Reshaping a minibinder against a DUF1858 protein

The binder covers a methionine-rich patch on a bacterial DUF1858 domain-containing protein, where oily helical surfaces border a serine-bearing loop. The 92-residue minibinder meets it with its first and third helices.

Target sequence: MEFSGDTTLKEVMENEKSKAIMEKHIPGCSNSPMLKMGYSMSLELIASLPQAGISAETYQAILDDLSKL

Starting binder: SNNLSREEIIRIARKFLDKKIKEILSLVVSLPSPEEREISLKKIEKIFDEMYDFVADVRREAKGDEQIRKAIDKRKEEISDFRERVEEYLRQ

This is the structural model for those sequences.
């Protein structure tokens, strides 16, 4: 599976390796009410939400780690 | 230019819908009082209605363009899942 900013949060969280990457960079993201509401949204959309609190640096680090899979 | 490319149509539609999603989330996280809650819930419902109307408009204007129709239908599924999750969150 190829991961990108267009990949949905759901797709990322359904794969054990990509889920681990998310938890590494955003501890507790599996239980975040905000992220749960956006499960079918793309990573790019999620990262753009002020309420998600995801810095540009964190988002890029997630994408970099995902690209190594 | 009288015609937008397929890719521009999809990008514009995504940008419009993403903006509406951000508006809804802003309302959801800012529900501090019962009176403000009722007004915000009505605004949220209106925004969802606008999103579904927009999806229907894009789908109709696409005619037989399968790439546009497929992209907007996928977006509609994502919006419907988002609505269900928002409703579940608000029922708590």
């Amino acid at each position: 599976m190829e991961f990108s900013g267009d990949t949905t949060l759901k797709e990322v969280m359904e794969n054990e390796k990509s889920k681990a990457i998310m938890e590494k960079h955003i501890p507790g993201c599996s239980n975040s009410p905000m992220l749960k509401m956006g499960y079918s949204m793309s990573l790019e959309l999620i990262a753009s939400l002020p309420q998600a609190g995801i810095s540009a640096e964190t988002y890029q680090a997630i994408l970099d780690d995902l690209s190594k899979l | 230019s009288n015609n937008l490319s397929r890719e521009e149509i999809i990008r514009i539609a995504r940008k419009f819908l993403d903006k509406k999603i951000k508006e809804i989330l802003s309302l959801v996280v800012s529900l501090p009082s019962p009176e403000e809650r009722e007004i915000s819930l009505k605004k949220i419902e209106k925004i969802f209605d606008e999103m579904y109307d927009f999806v229907a408009d894009v789908r109709r204007e696409a005619k037989g363009d399968e790439q546009i129709r497929k992209a907007i239908d996928k977006r509609k599924e994502e919006i419907s899942d988002f609505r269900e999750r928002v409703e579940e969150y608000l029922r708590q």

All structures here are computed, and every effect on binding is a judgment from a modelled interface, not a measurement. Mutations are always in the binder. Each variant is built from and compared with the reference, the best design so far.

Problem: Suppose I21L+R85Y were present. Would the binder become a poorer one?

Solution: Yes, it is predicted to. In the reference, Ile21 on helix 1 touches target Met41, while Arg85 on helix 3 lies against target Met37 and Tyr39 and hydrogen-bonds to the Lys36 backbone. The variant cannot be placed reliably, so its contacts are unknown.

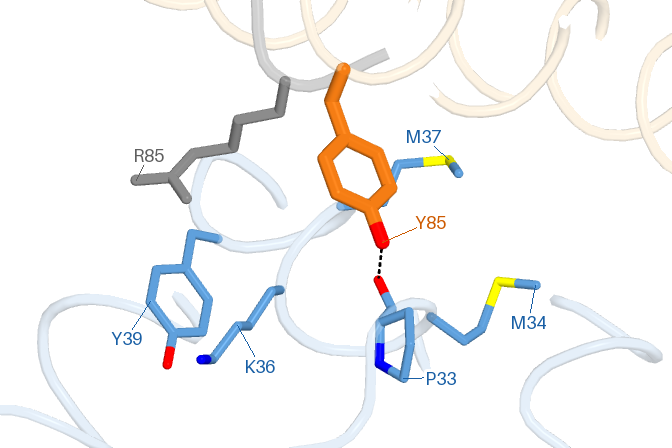
R85Y near target Lys36, Met37 and Tyr39, with the old side chain gray, the new one orange and target residues blue. Dashes in these pictures mark polar contacts in a single prediction; some don't hold up in repeat predictions, and the text doesn't count them.

Problem: Is R85F+V86F worth making?

Solution: Probably not; binding is predicted to fall sharply. Arg85 and Val86 both touch target Met37. Two rigid rings may crowd that methionine, though no dependable complex emerges to show it.

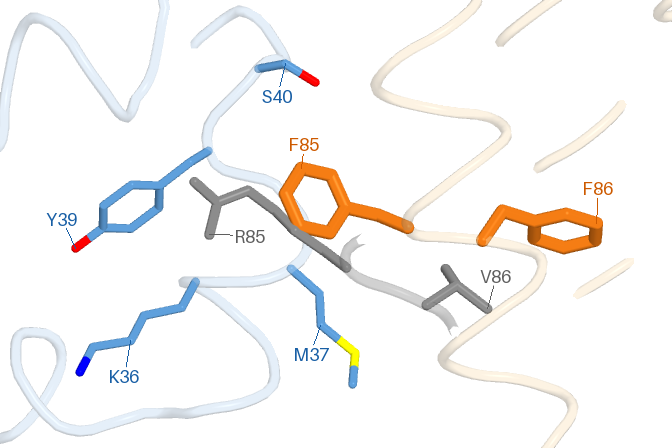
R85F+V86F near target Lys36, Met37 and Tyr39.

Problem: Should D18T+Y89N be considered a gain-of-binding variant?

Solution: No, it is expected to lose binding. Asp18 on helix 1 meets target Leu45, and Tyr89 on helix 3 covers target Pro33 and Met37. The new arrangement is uncertain, but small, polar asparagine plausibly covers them less well.

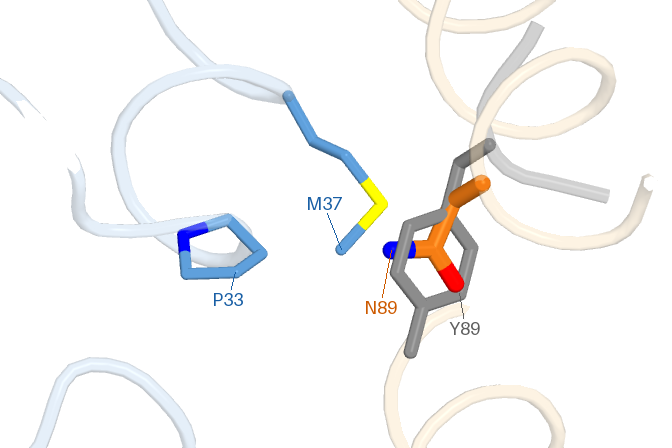
Y89N beside target Pro33 and Met37.

Problem: V29L+V86M would impair recognition of the target. True?

Solution: Not true; predicted recognition stays about steady. On helix 1, Leu29 keeps valine's contact with target Gln51 and adds Met34. Met86 still touches target Met37, and binder Lys22 picks up target Leu45. The extra contacts bring no evident benefit, so the reference stands.

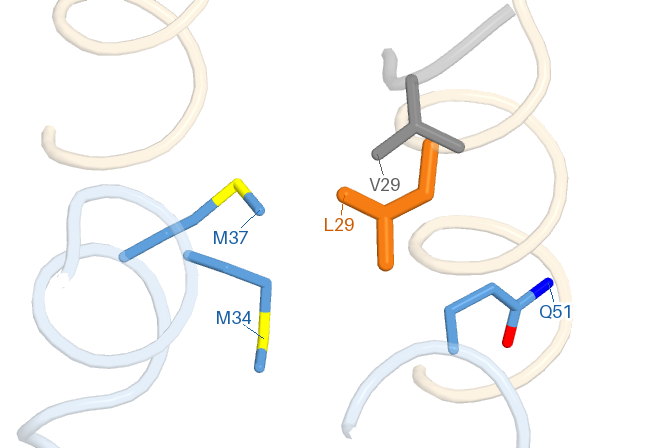
V29L with target Met34, Met37 and Gln51.

Problem: Would a binder carrying D18K+I21L be a poorer one?

Solution: Yes, poorer in the model. The mutations reverse the charge beside target Leu45 and move a side-chain branch beside target Met41. Both variants containing I21L lose ground and lack a trustworthy placement, but neither tests it alone.

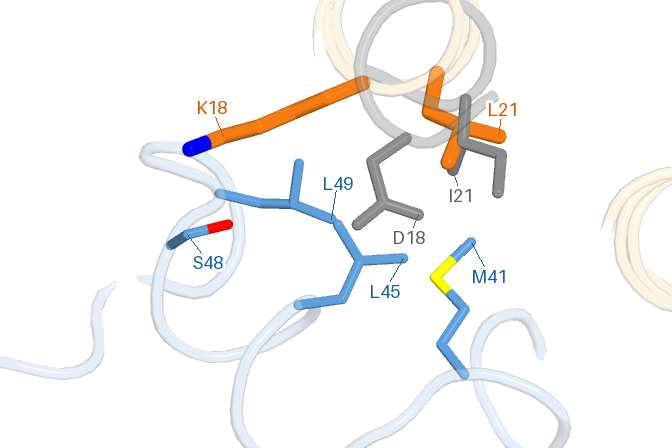
D18K+I21L near target Met41 and Leu45.

Problem: Would I21K+Y89L be worthwhile?

Solution: Probably not; a large loss of binding is predicted. Lysine brings a charge to the spot facing oily target Met41, and leucine removes the ring over target Pro33 and Met37. Either could be costly, and the binder's position is left unresolved.

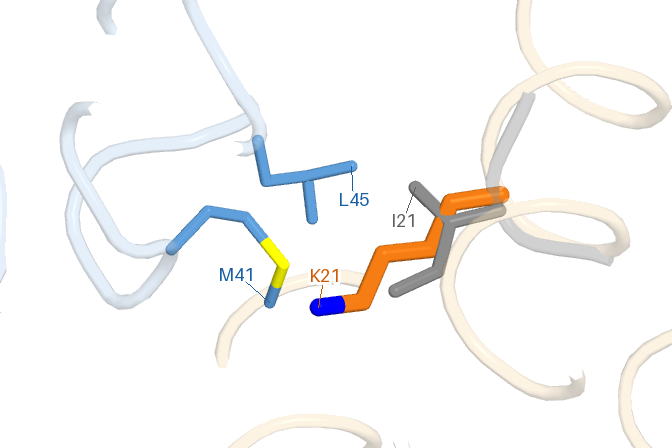
I21K, laid onto the earlier design's pose, near target Met41 and Leu45.

Problem: Does F82L+Y89L count as a gain-of-binding variant?

Solution: No, computed binding drops steeply. Phe82 on helix 3 rests against target Met37 and Met41, and Tyr89 also touches Met37. Aromatic rings pair well with methionine sulfur, so losing both may explain why no convincing complex forms.

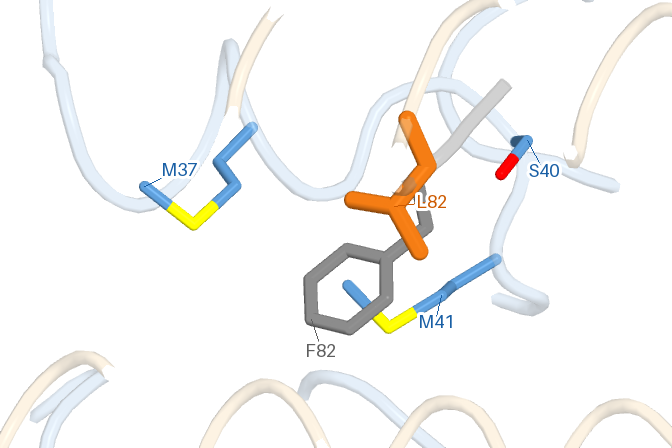
F82L beside target Met37, Ser40 and Met41.

Problem: D18M+D81H would impair recognition. True?

Solution: True, and the predicted damage is large. Asp18 touches target Leu45, while Asp81 on helix 3 hydrogen-bonds to target Ser40. Methionine might seem a natural partner for leucine, but the variant docks uncertainly, and the old contacts do not explain the size of the loss.

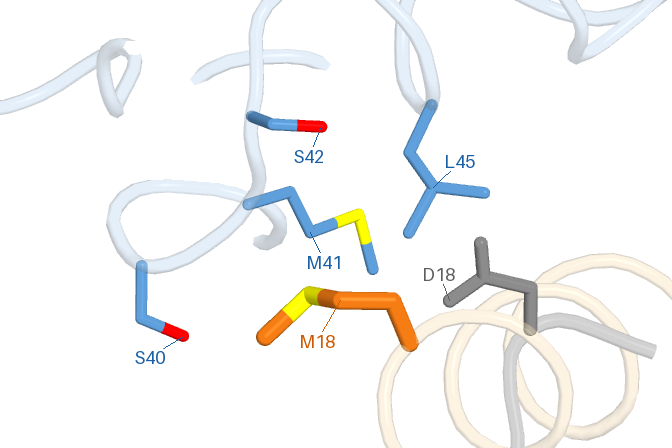
D18M near target Met41, Ser42 and Leu45.

Problem: Suppose the binder had D18K+E78K. Would it bind more poorly?

Solution: Yes, far more poorly by prediction. Two acids become bases: Asp18 beside target Leu45, and Glu78 on helix 3, which has a backbone hydrogen bond with target Ser40. Without a credible complex, the blame cannot be divided.

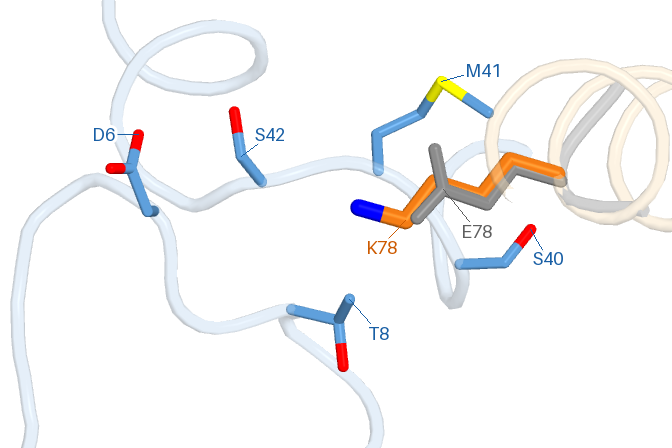
E78K, laid onto the earlier design's pose, near target Asp6, Thr8 and Ser40.

Problem: Consider L25V+R85S. Is it worth it?

Solution: Probably, yes. A large gain in binding is predicted, and this variant becomes the reference. On helix 1, Val25 keeps leucine's contacts with target Met34, Met37 and Leu49 and adds Gln51. Ser85 retains only target Met37, giving up Tyr39 and the Lys36 hydrogen bond.

Binder Asp81 also lets go of target Ser40, while binder Lys22 leans on target Leu45 in place of Ser48. Since hydrogen bonds are lost, the gain may come from shorter side chains letting the helices seat better, though neither mutation is tested separately.

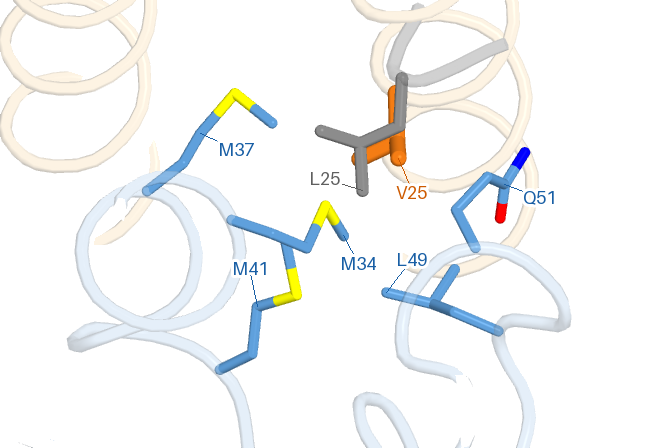
L25V among target Met34, Met37, Leu49 and Gln51.

Problem: Should D18Q+V25P be called a gain-of-binding variant?

Solution: No, a heavy loss is expected. Glutamine lengthens the side chain beside target Leu45. Proline, lacking a backbone NH, probably distorts helix 1 where Val25 meets the target's oily cluster. No reliable fit is found.

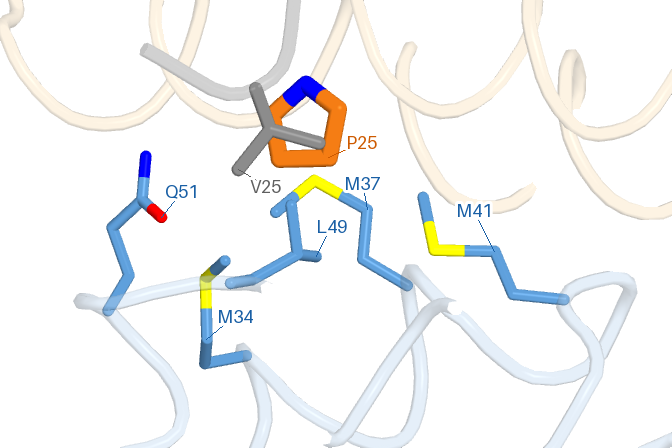
V25P near target Met34, Met37 and Leu49.

Problem: V25A+S85L would impair recognition. True?

Solution: True; modelled recognition suffers greatly, and the docking becomes doubtful. Alanine may be too small to span target Met34, Met37 and Leu49 as valine does, while leucine adds oily bulk where Ser85 meets target Met37.

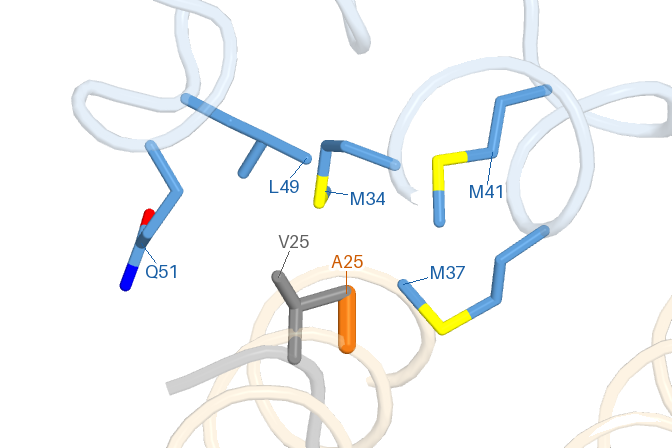
V25A near target Met34, Met37 and Leu49.

Problem: Suppose F16Y+E78R were added. Would the binder become a poorer one?

Solution: No, a better one is predicted, and it becomes the reference. Position 16 on helix 1 has no steady target contact before or after. Arg78 keeps the backbone hydrogen bond with target Ser40, touches target Thr8, and forms a salt bridge and a backbone hydrogen bond with target Asp6. Binder Lys74 and Arg75 also bridge to Asp6.

Replacing a like charge with an opposite one near that acid is the likely explanation. The earlier lysine at 78 came with D18K, so its loss need not mean that positive charge is unwelcome here.

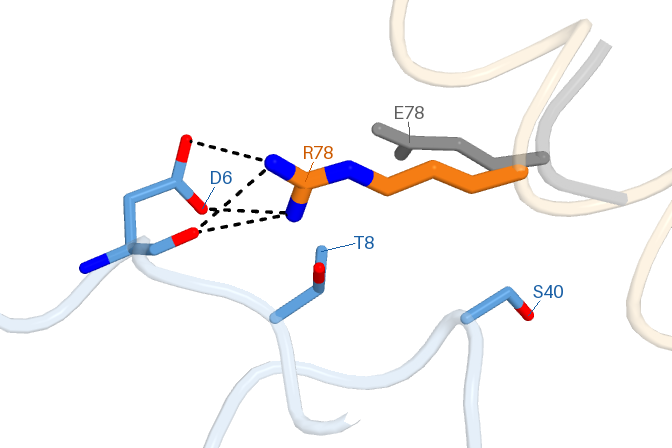
E78R with target Asp6, Thr8 and Ser40.

Problem: Is N3S+S85E worth adopting?

Solution: Not for binding; little change is expected, and the reference stays. Position 3 lies in a loop with no lasting target contact. Glu85 keeps target Met37, adds Tyr39 and hydrogen-bonds to Ser40, but binder Arg78 loses its own bond to that serine. The changes may cancel.

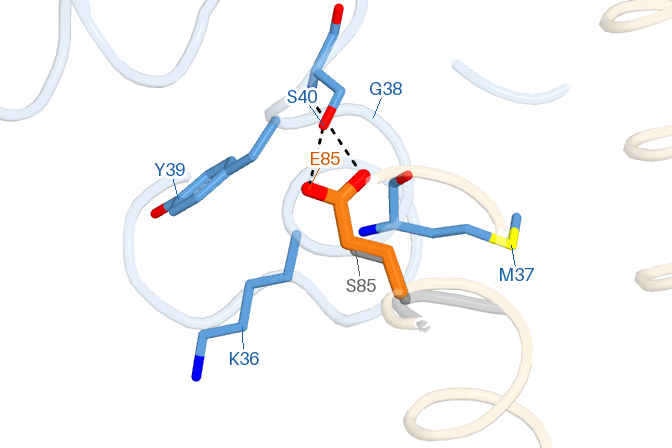
S85E beside target Met37, Tyr39 and Ser40.

Problem: Should I21S+V86A be considered a gain-of-binding variant?

Solution: Yes, it gains predicted binding and becomes the reference. Ile21 rested against target Met41 and Leu45, which Ser21 only grazes. Ala86 still touches target Met37. Nearby, binder Val25 shifts from target Met37 toward Met34, and binder Phe82 settles against Met37. Trimming may let these neighbors fit better, although the contacts do not fully explain the gain or say which mutation supplies it.

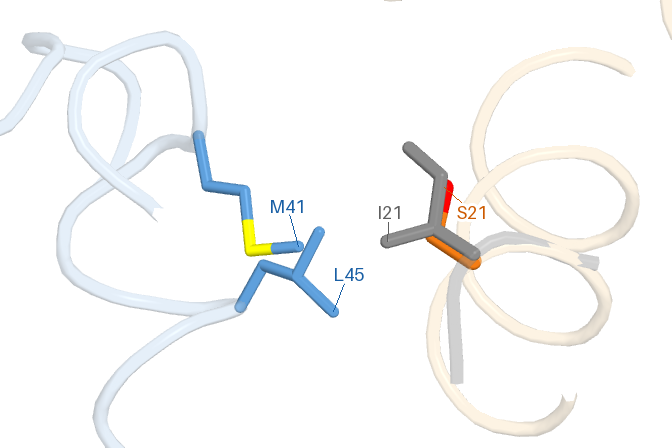
I21S beside target Met41 and Leu45.

Problem: D18N+P32G would impair recognition. True?

Solution: Not true; computed recognition holds about level, and the reference is kept. Asn18 touches target Leu45 as aspartate did, suggesting that the negative charge is dispensable. Binder position 32, in a loop, makes no steady target contact either way.

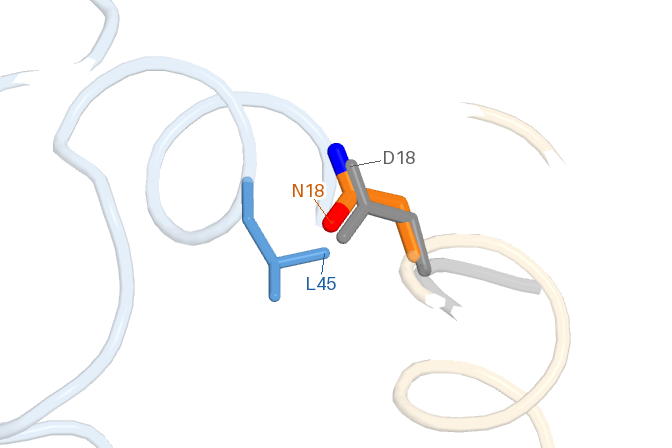
D18N beside target Leu45.

The best design overall carries F16Y+I21S+L25V+E78R+R85S+V86A. Its interface is modelled with confidence, and it is predicted to bind far better than the starting binder.

Final binder: SNNLSREEIIRIARKYLDKKSKEIVSLVVSLPSPEEREISLKKIEKIFDEMYDFVADVRREAKGDEQIRKAIDKRKERISDFRESAEEYLRQ

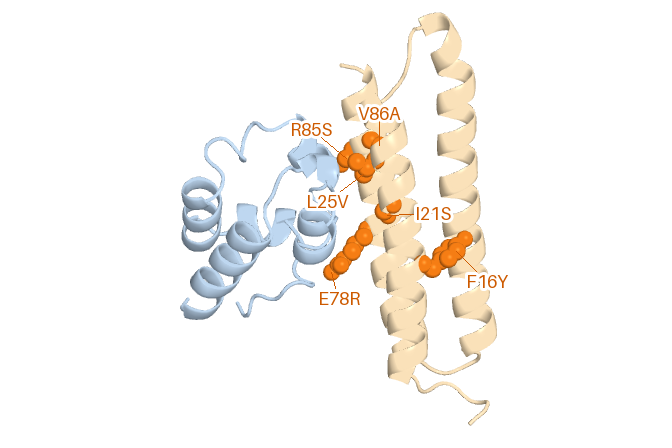
The whole final complex, with the target pale blue, the binder pale orange and side chains that differ from the start as orange spheres.

Against this target, the predictions favor a compact hydrophobic core with a charged edge. On binder helix 1, valine at 25 meets target Met34, Leu49 and Gln51, flanked by Val28 on target Met37 and Val29 on target Gln51. Binder Lys22 lies along target Leu45 and Leu49 and hydrogen-bonds to Ser48. Position 18 accepts aspartate or asparagine.

On helix 3, the predictions favor keeping aromatic Phe82 and Tyr89 over target Met37, Met41 and Pro33, with arginines at 75 and 78 facing target Asp6. Small side chains suit binder positions 21, 85 and 86, although glutamate at 85 and methionine at 86 are tolerated.

The changes to avoid are bulky hydrophobic residues at 85, a ring at 86, leucine or lysine at 21, proline or alanine at 25, and loss of the rings at 82 and 89. Each was tried only alongside another mutation, so these cautions are inferences from the predictions.